# Substitutions at a Minibinder Interface: Peptidase S24/S26 Domain-Containing Protein

The target is a peptidase S24/S26A/S26B/S26C domain-containing protein from Clostridiaceae bacterium.

Target sequence: MTYKRIVSCKDLFPLVEELLRQNLRVKFTVSGNSMLPFIRHNKDKVLLGTFCKVKLGDIVLFRICNKYILHRIYKVRGGTVYTIGDACLYSDGSVPVCDVIGRVERIYRGDLSIDCNNVVWCLVFTMWRKLRIFRRQLLYLYTLVARIRRRIIKGV

Starting binder sequence: QTFEIEVEVGDETIVLDFALIKRPEGDPGPALYAYDERAYERQAKRFSPRAARVLRRIIRMLRRRAQ

The two are predicted to dock like this:
Amino acid sequence: MTYKRIVSCKDLFPLVEELLRQNLRVKFTVSGNSMLPFIRHNKDKVLLGTFCKVKLGDIVLFRICNKYILHRIYKVRGGTVYTIGDACLYSDGSVPVCDVIGRVERIYRGDLSIDCNNVVWCLVFTMWRKLRIFRRQLLYLYTLVARIRRRIIKGV
Amino acid sequence: QTFEIEVEVGDETIVLDFALIKRPEGDPGPALYAYDERAYERQAKRFSPRAARVLRRIIRMLRRRAQ
């Protein structure tokens, strides 16, 4: 008589990988702060889908050393991509395209639905990528604005 | 508390709810999640044949990995 079963969090992404192989789209809440400011820890969701070809600026789920990471492509070279988190200062290094599991089609940032193929958002993502040298300062500004916003919401 | 995975199949959405199990203090293992397999099986009965097949496949995949 089994009404509840137990899995580890590390078993959930192989499930996602299999669903994407069936050309299904999968939505889930993202954990971690590496994709700030666009994707917030345990608040925001992404819609993940399959792909024929990845391109510069895509957010991808990829497998490395039995871990699953969701980061942005900043360079494409042959059958290899290079990724970095939007809130990271340092690259993940190279990832073979065959280890890319899925591509983010949409970000659900609170009530805001971001189409990752939308031209305006593509421009925003491109500007974020090109301003990498100022990333530390831009993230500091983001955290300051977020702190002020939280004070306004909690009290007046 | 809960972790939700949503799978879109045509116009239908399969919702997989996982409840976080709190590990004892000092246990460094990975996060564990509980799910109600019977609830998923009941959900499958209300879906179209295509979505039901997908959900039953998900149930089998989770069963292979469950403790």

The structures and binding outcomes below all come from computation; none was measured in the lab.

## E8F

Evaluate E8F: better binder, worse binder, or equivalent? The incumbent is the starting design. Its E8, on strand 1, forms a salt bridge with the target's R25, and its backbone H-bonds with R25 as well.

Result: Better binder, by prediction. F8 keeps the backbone H-bond and now packs on the target's R25, K27 and L47. The likely reason is that an aromatic ring gains nonpolar contact here, which outweighs the lost charge pair. F8 joins the incumbent.

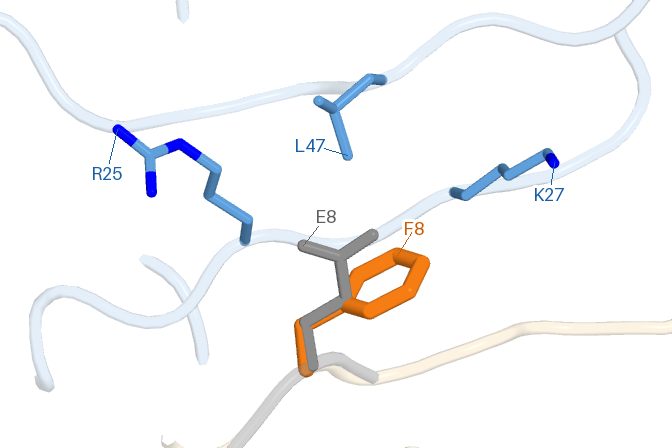
Close-up of E8F, with the old side chain in gray, the new one in orange, and the target's R25, K27 and L47 in blue. These views use one predicted model apiece and draw its polar contacts as dashes; the description keeps to bonds found in a majority of the models.

## I5D/A31L/M61W

Would I5D/A31L/M61W be a step backward for this binder? On strand 1, I5 packs on the target's L12. In a loop, A31 touches C9 and H-bonds with it through its backbone. On helix 2, M61 packs on L15 and E18.

Result: Yes, predicted binding worsens, and by a lot. D5 has no steady target contact, L31 keeps only the backbone H-bond, and W61 adds L19 to M61's contacts. The whole binder also shifts on the target. A charged D5 is a poor match for L12, which may contribute, but the three substitutions are not separated. The incumbent stays.

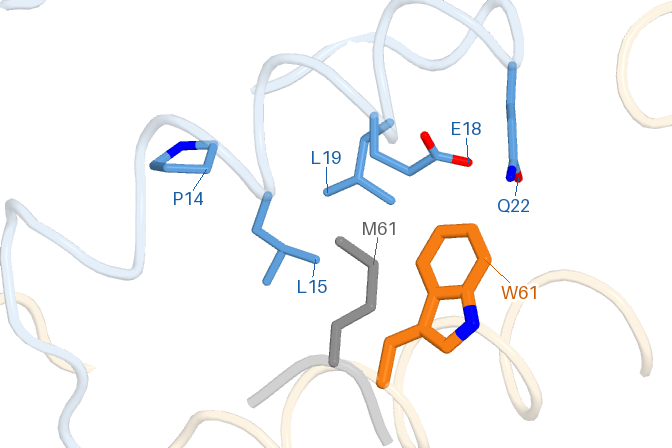
Close-up of M61W, with the target's P14, L15, E18, L19 and Q22.

## G29Q

How is the thermodynamic favourability of binding affected by G29Q? G29 sits in a loop and has no steady contact with the target.

Result: It is unaffected, according to the prediction. Q29 finds no steady target contact either, which fits the flat outcome. The incumbent keeps G29.

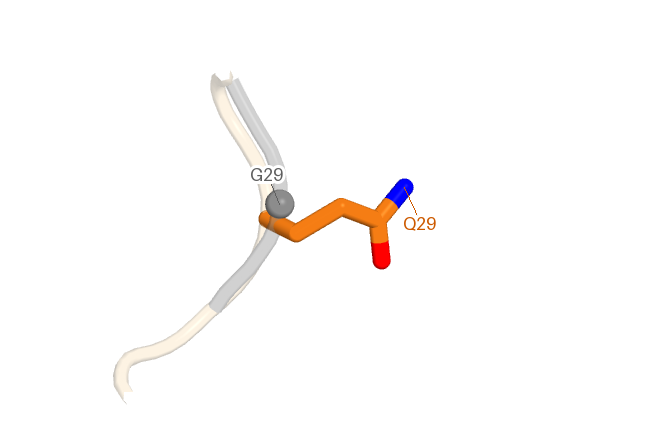
Close-up of G29Q, where no target residue is close enough to be drawn.

## F8Y/Y33F/R65F

Evaluate F8Y/Y33F/R65F: better binder, worse binder, or equivalent? F8 packs on the target's R25, K27 and L47. Y33, on strand 3, packs on C9 and L12 and H-bonds with V7 through its backbone. R65, on helix 2, packs on D11 and P14 and forms a salt bridge with D11.

Result: Equivalent, as modelled. Y8 and F33 keep every contact of the residues they replace, so a hydroxyl seems to matter little at either position. F65 still packs on D11 but loses the salt bridge and P14. The incumbent is unchanged.

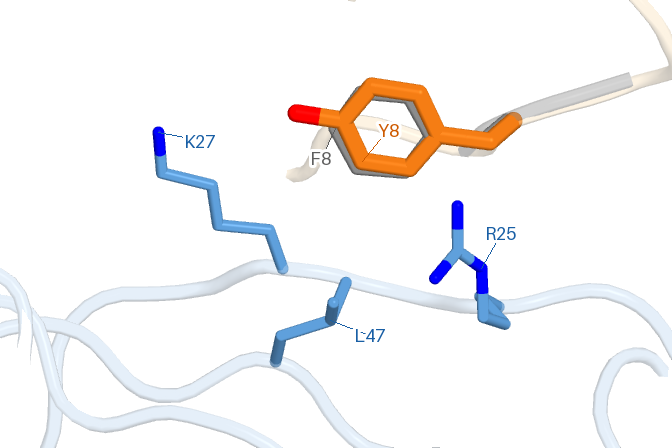
Close-up of F8Y, with the target's R25, K27 and L47.

## R65A

Would R65A be a step backward for this binder? This mutant tests position 65 alone, removing the side chain that pairs with the target's D11 and packs on P14.

Result: No, more like standing still, by prediction. A65 keeps only a contact with D11, and the backbone H-bond between the binder's Q67 and the target's I6 disappears too. The salt bridge is probably worth little here, perhaps because it lies where water can compete for the charges. R65 stays in the incumbent.

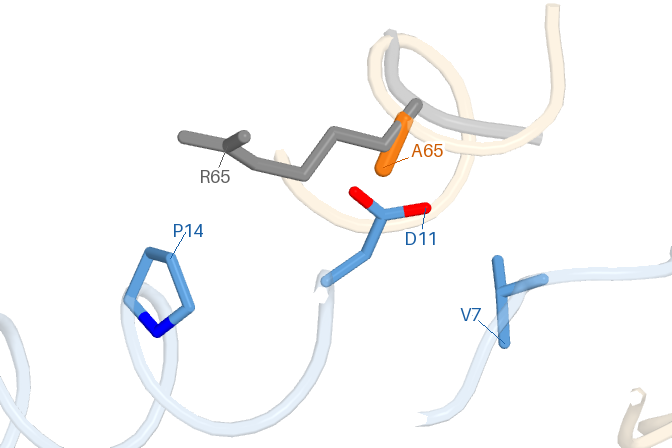
Close-up of R65A, with the target's V7, D11 and P14.

## A34E

How is the thermodynamic favourability of binding affected by A34E? A34, on strand 3, makes only marginal contact with the target's R5 and I6.

Result: It is unaffected, the model suggests. E34 now packs on the target's K4. Opposite charges should suit each other here, but no salt bridge is seen, and the new contact brings no predicted gain. The incumbent keeps A34.

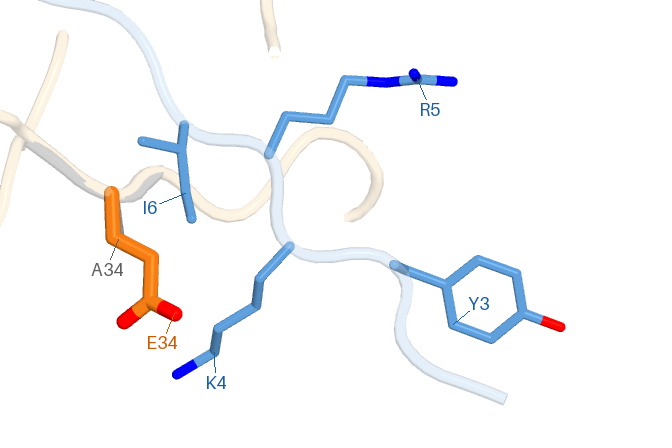
Close-up of A34E, with the target's Y3, K4, R5 and I6.

## I21V/P30D/Y35F

Evaluate I21V/P30D/Y35F: better binder, worse binder, or equivalent? I21, on strand 2, packs on the target's I6. P30, in a loop, grazes S8 and C9. Y35, on strand 3, packs on R5 and V7 and H-bonds with R5 through its backbone.

Result: Equivalent, in the computed ranking. The smaller V21 loses its steady contact, D30 forms a salt bridge with the target's K10, and F35 keeps all that Y35 had. Gains and losses may offset one another, though the trio cannot show which matter. The incumbent is retained.

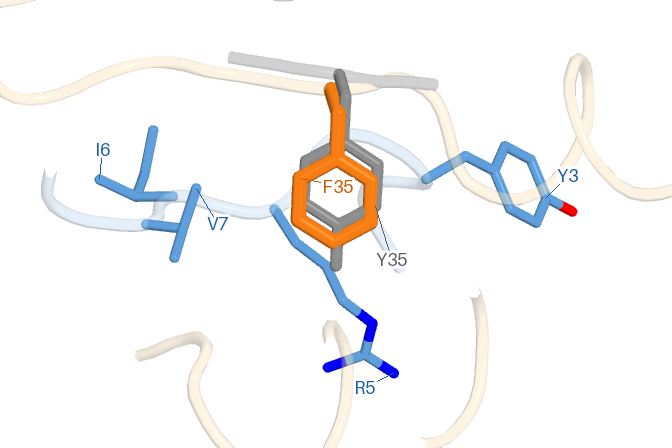
Close-up of Y35F, with the target's Y3, R5, I6 and V7.

## F3A/L16V/Y35F

Would F3A/L16V/Y35F be a step backward for this binder? F3, on strand 1, packs on the target's L12 and T29. L16, on strand 2, lightly brushes L15. Y35 packs on R5 and V7.

Result: Yes, predicted binding worsens greatly. A3 and V16 have no steady target contact, while F35 again keeps its contacts. Y35F was also part of the previous, neutral mutant, so suspicion falls on F3A, L16V or the two together. Losing the large F3 ring from L12 is a plausible cause. The incumbent stands.

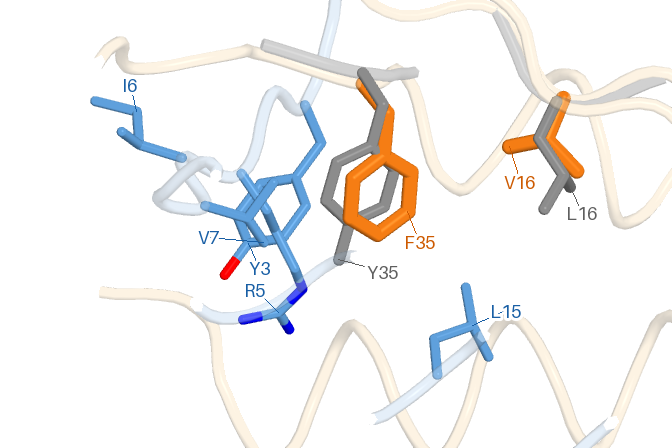
Close-up of Y35F and L16V, with the target's Y3, R5, I6, V7 and L15.

## L32M

How is the thermodynamic favourability of binding affected by L32M? L32, on strand 3, packs on the target's I6 and S8.

Result: It is unaffected, by prediction. M32 keeps both contacts and adds V7. Both side chains are nonpolar and similar in size, which probably explains the tie. The incumbent keeps L32.

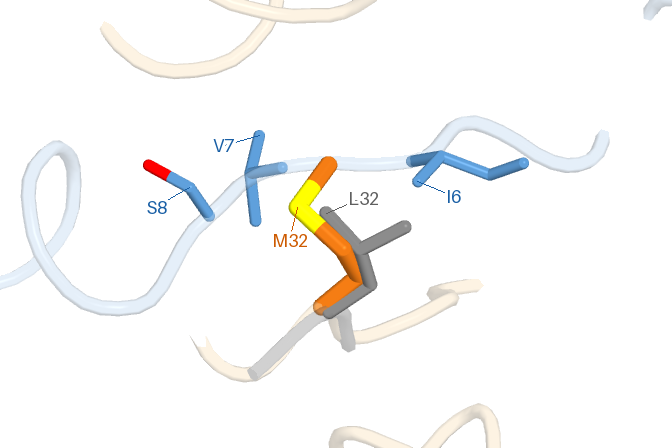
Close-up of L32M, with the target's I6, V7 and S8.

## A31W

Evaluate A31W: better binder, worse binder, or equivalent? A31, in the loop before strand 3, packs on the target's C9 and H-bonds with it through its backbone.

Result: Equivalent, as predicted. W31 keeps both interactions but reaches no further target residue, so its extra bulk seems to buy nothing. It also does no predicted harm, which makes A31L a less likely culprit in the earlier losing trio. A31 remains in the incumbent.

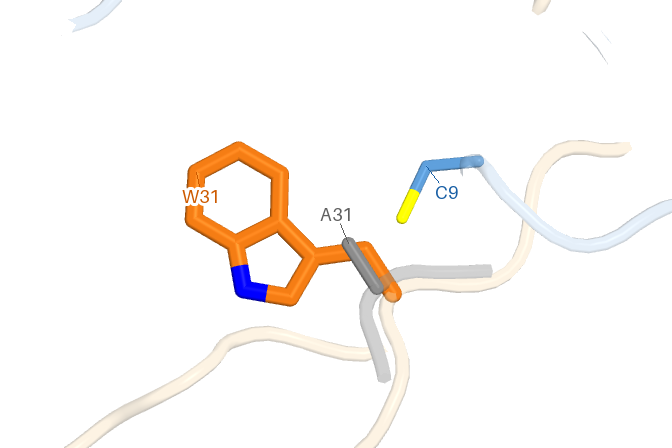
Close-up of A31W, with the target's C9.

## E6Q

Would E6Q be a step backward for this binder? E6, on strand 1, packs on the target's K27, H-bonds with it through its backbone, and forms a salt bridge with K45.

Result: No, more like standing still in the prediction. Q6 keeps the K27 contacts but, being uncharged, loses the salt bridge. The binder's E4 loses its own salt bridge with K45 as well. Neither charge pair therefore looks decisive. The incumbent keeps E6.

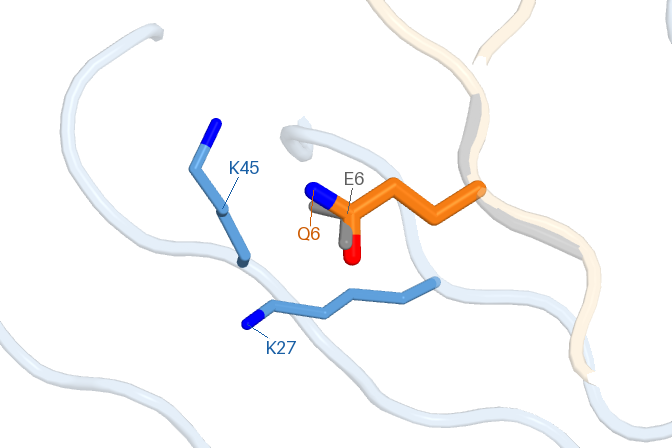
Close-up of E6Q, with the target's K27 and K45.

## E6F/L16Y/R65K

How is the thermodynamic favourability of binding affected by E6F/L16Y/R65K? E6 pairs with the target's K45 and packs on K27, L16 brushes L15, and R65 pairs with D11 and packs on P14.

Result: It goes down sharply, according to the model. F6 packs on K27 and K45, Y16 has no steady contact, and K65 keeps only a contact with D11. Losing the charge at 6 or 65 was tolerated in E6Q and R65A, so those lost salt bridges alone do not readily explain the drop. The contacts leave the cause open. The incumbent is unchanged.

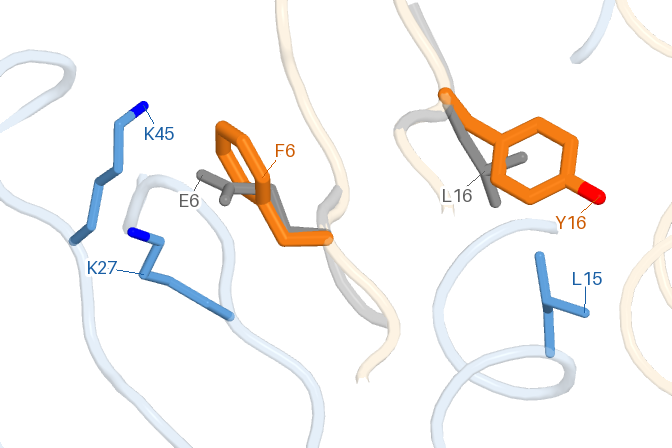
Close-up of E6F and L16Y, with the target's L15, K27 and K45.

## R50K/M61I/L62E

Evaluate R50K/M61I/L62E: better binder, worse binder, or equivalent? All three lie on helix 2. R50 just reaches the target's L24, M61 packs on L15 and E18, and L62 packs on L15.

Result: Worse binder, by a large predicted margin. K50 has no steady contact, I61 loses L15, and E62 still touches L15. A charged side chain against nonpolar L15 is probably unfavourable, though the trio does not isolate it. The incumbent stays.

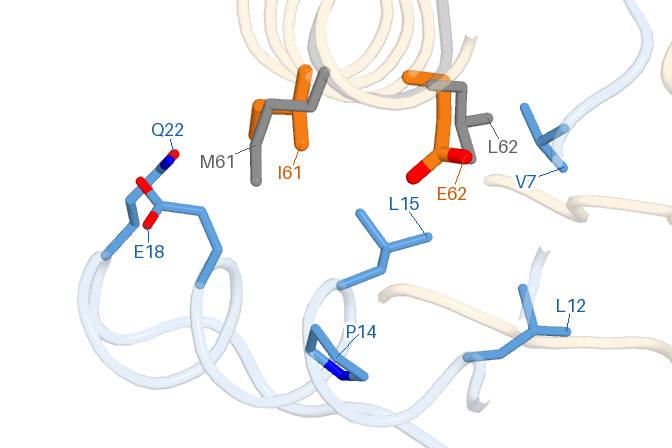
Close-up of M61I and L62E, with the target's V7, L12, P14, L15, E18 and Q22.

## F18W/A34Y/M61R

Would F18W/A34Y/M61R be a step backward for this binder? F18, on strand 2, packs on the target's V7 and L12. A34 barely reaches R5 and I6, and M61 packs on L15 and E18.

Result: Yes, binding is predicted to worsen. W18 keeps F18's contacts, Y34 packs on K4, and R61 even gains a salt bridge with E18. Elsewhere, though, the binder's Y33 loses L12 and its L62 loses L15. The new charge pair evidently does not make up for the rest of the change. The incumbent holds.

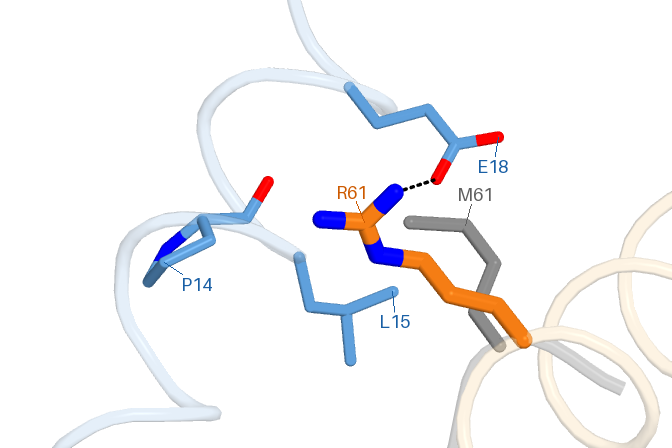
Close-up of M61R, with the target's P14, L15 and E18.

## P30R/V54M/L62Y

How is the thermodynamic favourability of binding affected by P30R/V54M/L62Y? P30 grazes the target's S8 and C9, V54 on helix 2 packs on L24, and L62 packs on L15.

Result: It goes down, and the predicted loss is large. R30 has no steady contact, M54 still packs on L24, and Y62 reaches both L12 and L15. Meanwhile the binder's I5 loses L12 and its V7 loses L19. The bulkier Y62 may disturb its nonpolar surroundings, but the blame cannot be assigned. The incumbent remains.

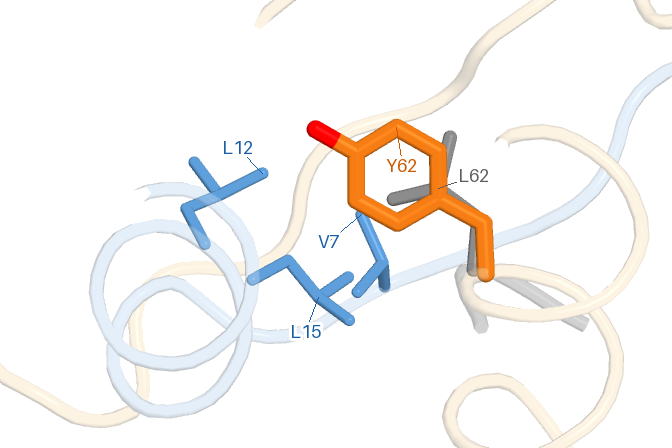
Close-up of L62Y, with the target's V7, L12 and L15.

## Y33I/A34E/R57F

Evaluate Y33I/A34E/R57F: better binder, worse binder, or equivalent? Y33 packs on the target's C9 and L12, A34 makes only marginal contact with R5 and I6, and R57, on helix 2, packs on Q22.

Result: Better binder, by prediction. I33 keeps the backbone H-bond with V7 and packs on V7, C9 and L12. E34 packs on K4, and F57 packs on E18 instead of Q22. A34E alone was neutral, so the gain more likely involves Y33I, R57F or the combination. A nonpolar I33 suits V7 and L12. All three substitutions enter the incumbent.

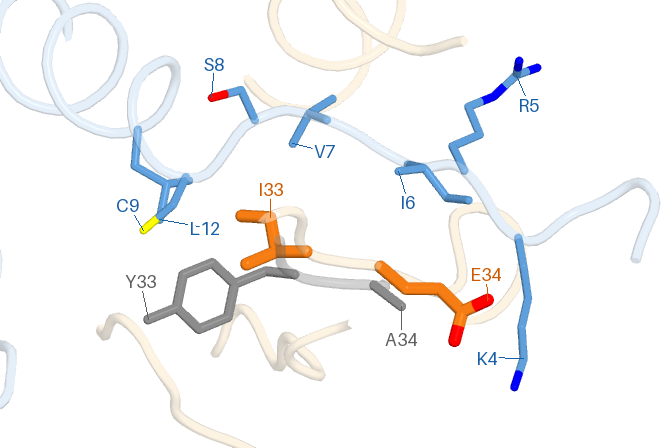
Close-up of Y33I and A34E, with the target's K4, R5, I6, V7, S8, C9 and L12.

## G29Q, in the new incumbent

Would G29Q be a step backward for this binder? It is the same loop substitution as before, now beside I33, E34 and F57. G29 still has no steady target contact.

Result: No, more like standing still, as modelled. Q29 again makes no steady contact with the target, so the change of background does not alter the answer. G29 stays.

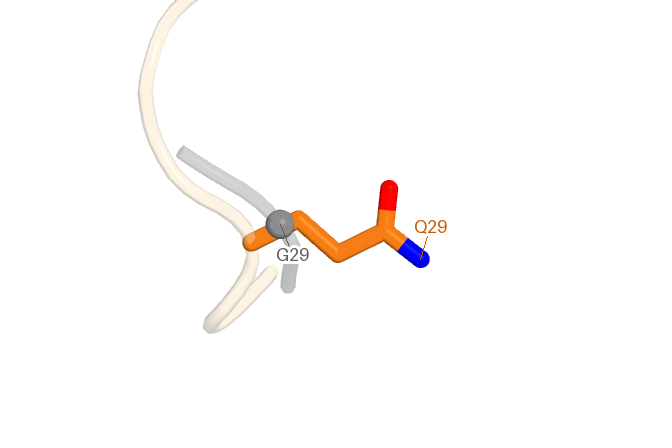
Close-up of G29Q in the new incumbent, where no target residue is close enough to be drawn.

## F57Q

How is the thermodynamic favourability of binding affected by F57Q? F57 packs on the target's E18.

Result: It is unaffected, by prediction. Q57 gives up that contact and forms an H-bond to Q22, one polar side chain meeting another. An aromatic ring is therefore not clearly needed at 57, which makes it harder to credit F57 with the earlier gain. The incumbent keeps F57.

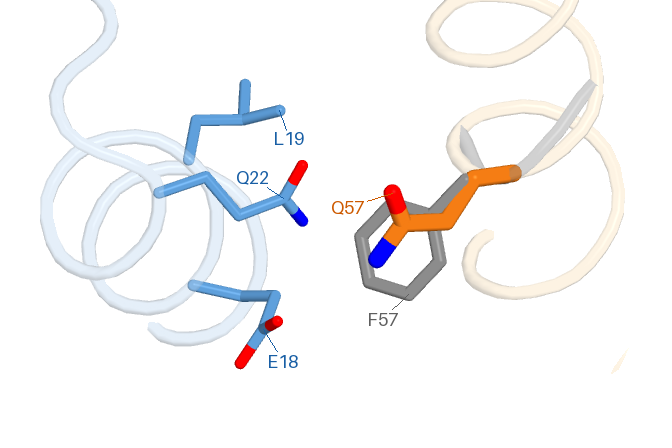
Close-up of F57Q, with the target's E18, L19 and Q22.

## V54I

Evaluate V54I: better binder, worse binder, or equivalent? V54 packs on the target's L24.

Result: Equivalent, in the computed ranking. I54 keeps the L24 contact, while the binder's V9 loses its own contact with L24. One more carbon on an already nonpolar side chain appears to add nothing. V54 stays.

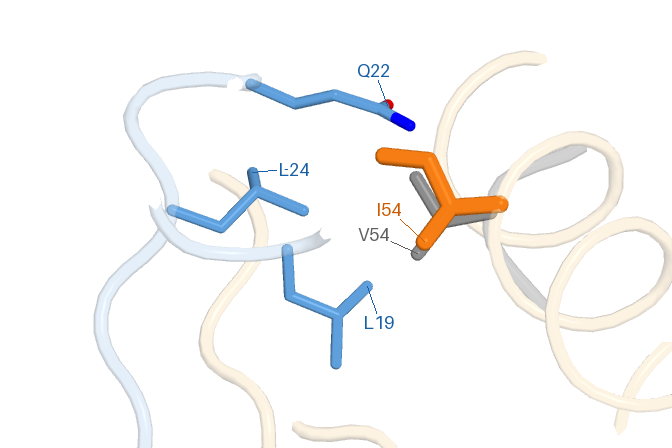
Close-up of V54I, with the target's L19, Q22 and L24.

## The final design

The best design overall carries E8F/Y33I/A34E/R57F and is predicted to bind better than the starting design.

Final binder sequence: QTFEIEVFVGDETIVLDFALIKRPEGDPGPALIEYDERAYERQAKRFSPRAARVLRFIIRMLRRRAQ

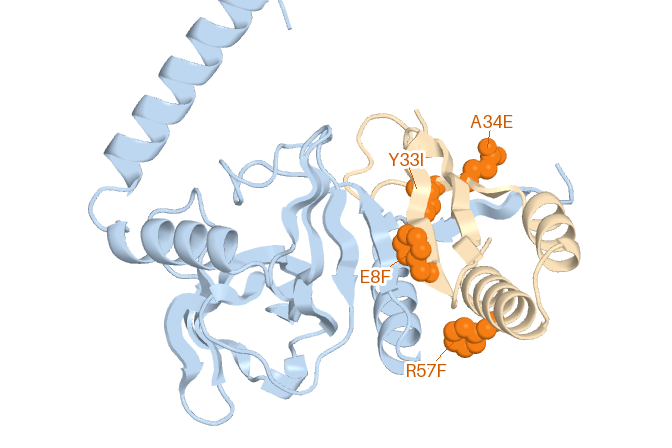
The whole final complex, with the target in pale blue, the binder in pale orange, and the side chains that differ from the start as orange spheres.

## What this target wants from a binder

The predictions favor a nonpolar surface on the binder. F3, I5, F18 and I33 meet the target's L12, while I58, M61 and L62 on helix 2 meet L15. Every mutant that changes F3, I5, M61 or L62 is predicted to lose, but always with other substitutions present, so keeping these residues is a cautious choice rather than a proven need.

The clearest single lesson is at position 8, where an aromatic side chain over R25, K27 and L47 is favored over a glutamate, and F and Y perform alike. At 33, Y and F look interchangeable, and I appears in the improved trio without being tested alone.

Salt bridges look less valuable than they seem. Removing the charge at E6 or R65 costs nothing noticeable, and a new pair with E18 does not rescue the M61R mutant. Strand backbone H-bonds with V7, R25 and K27 persist through the side-chain changes made at 33, 8 and 6, so those side chains can be varied without losing them.

Some positions are forgiving: 29, 31, 32, 54 and 57 each accept at least one substitution without a predicted change. What to avoid, on this evidence, is placing charge against L12 or L15, or trimming the large nonpolar side chains that cover them. Both cautions rest on combined substitutions, and testing each one singly would sharpen them.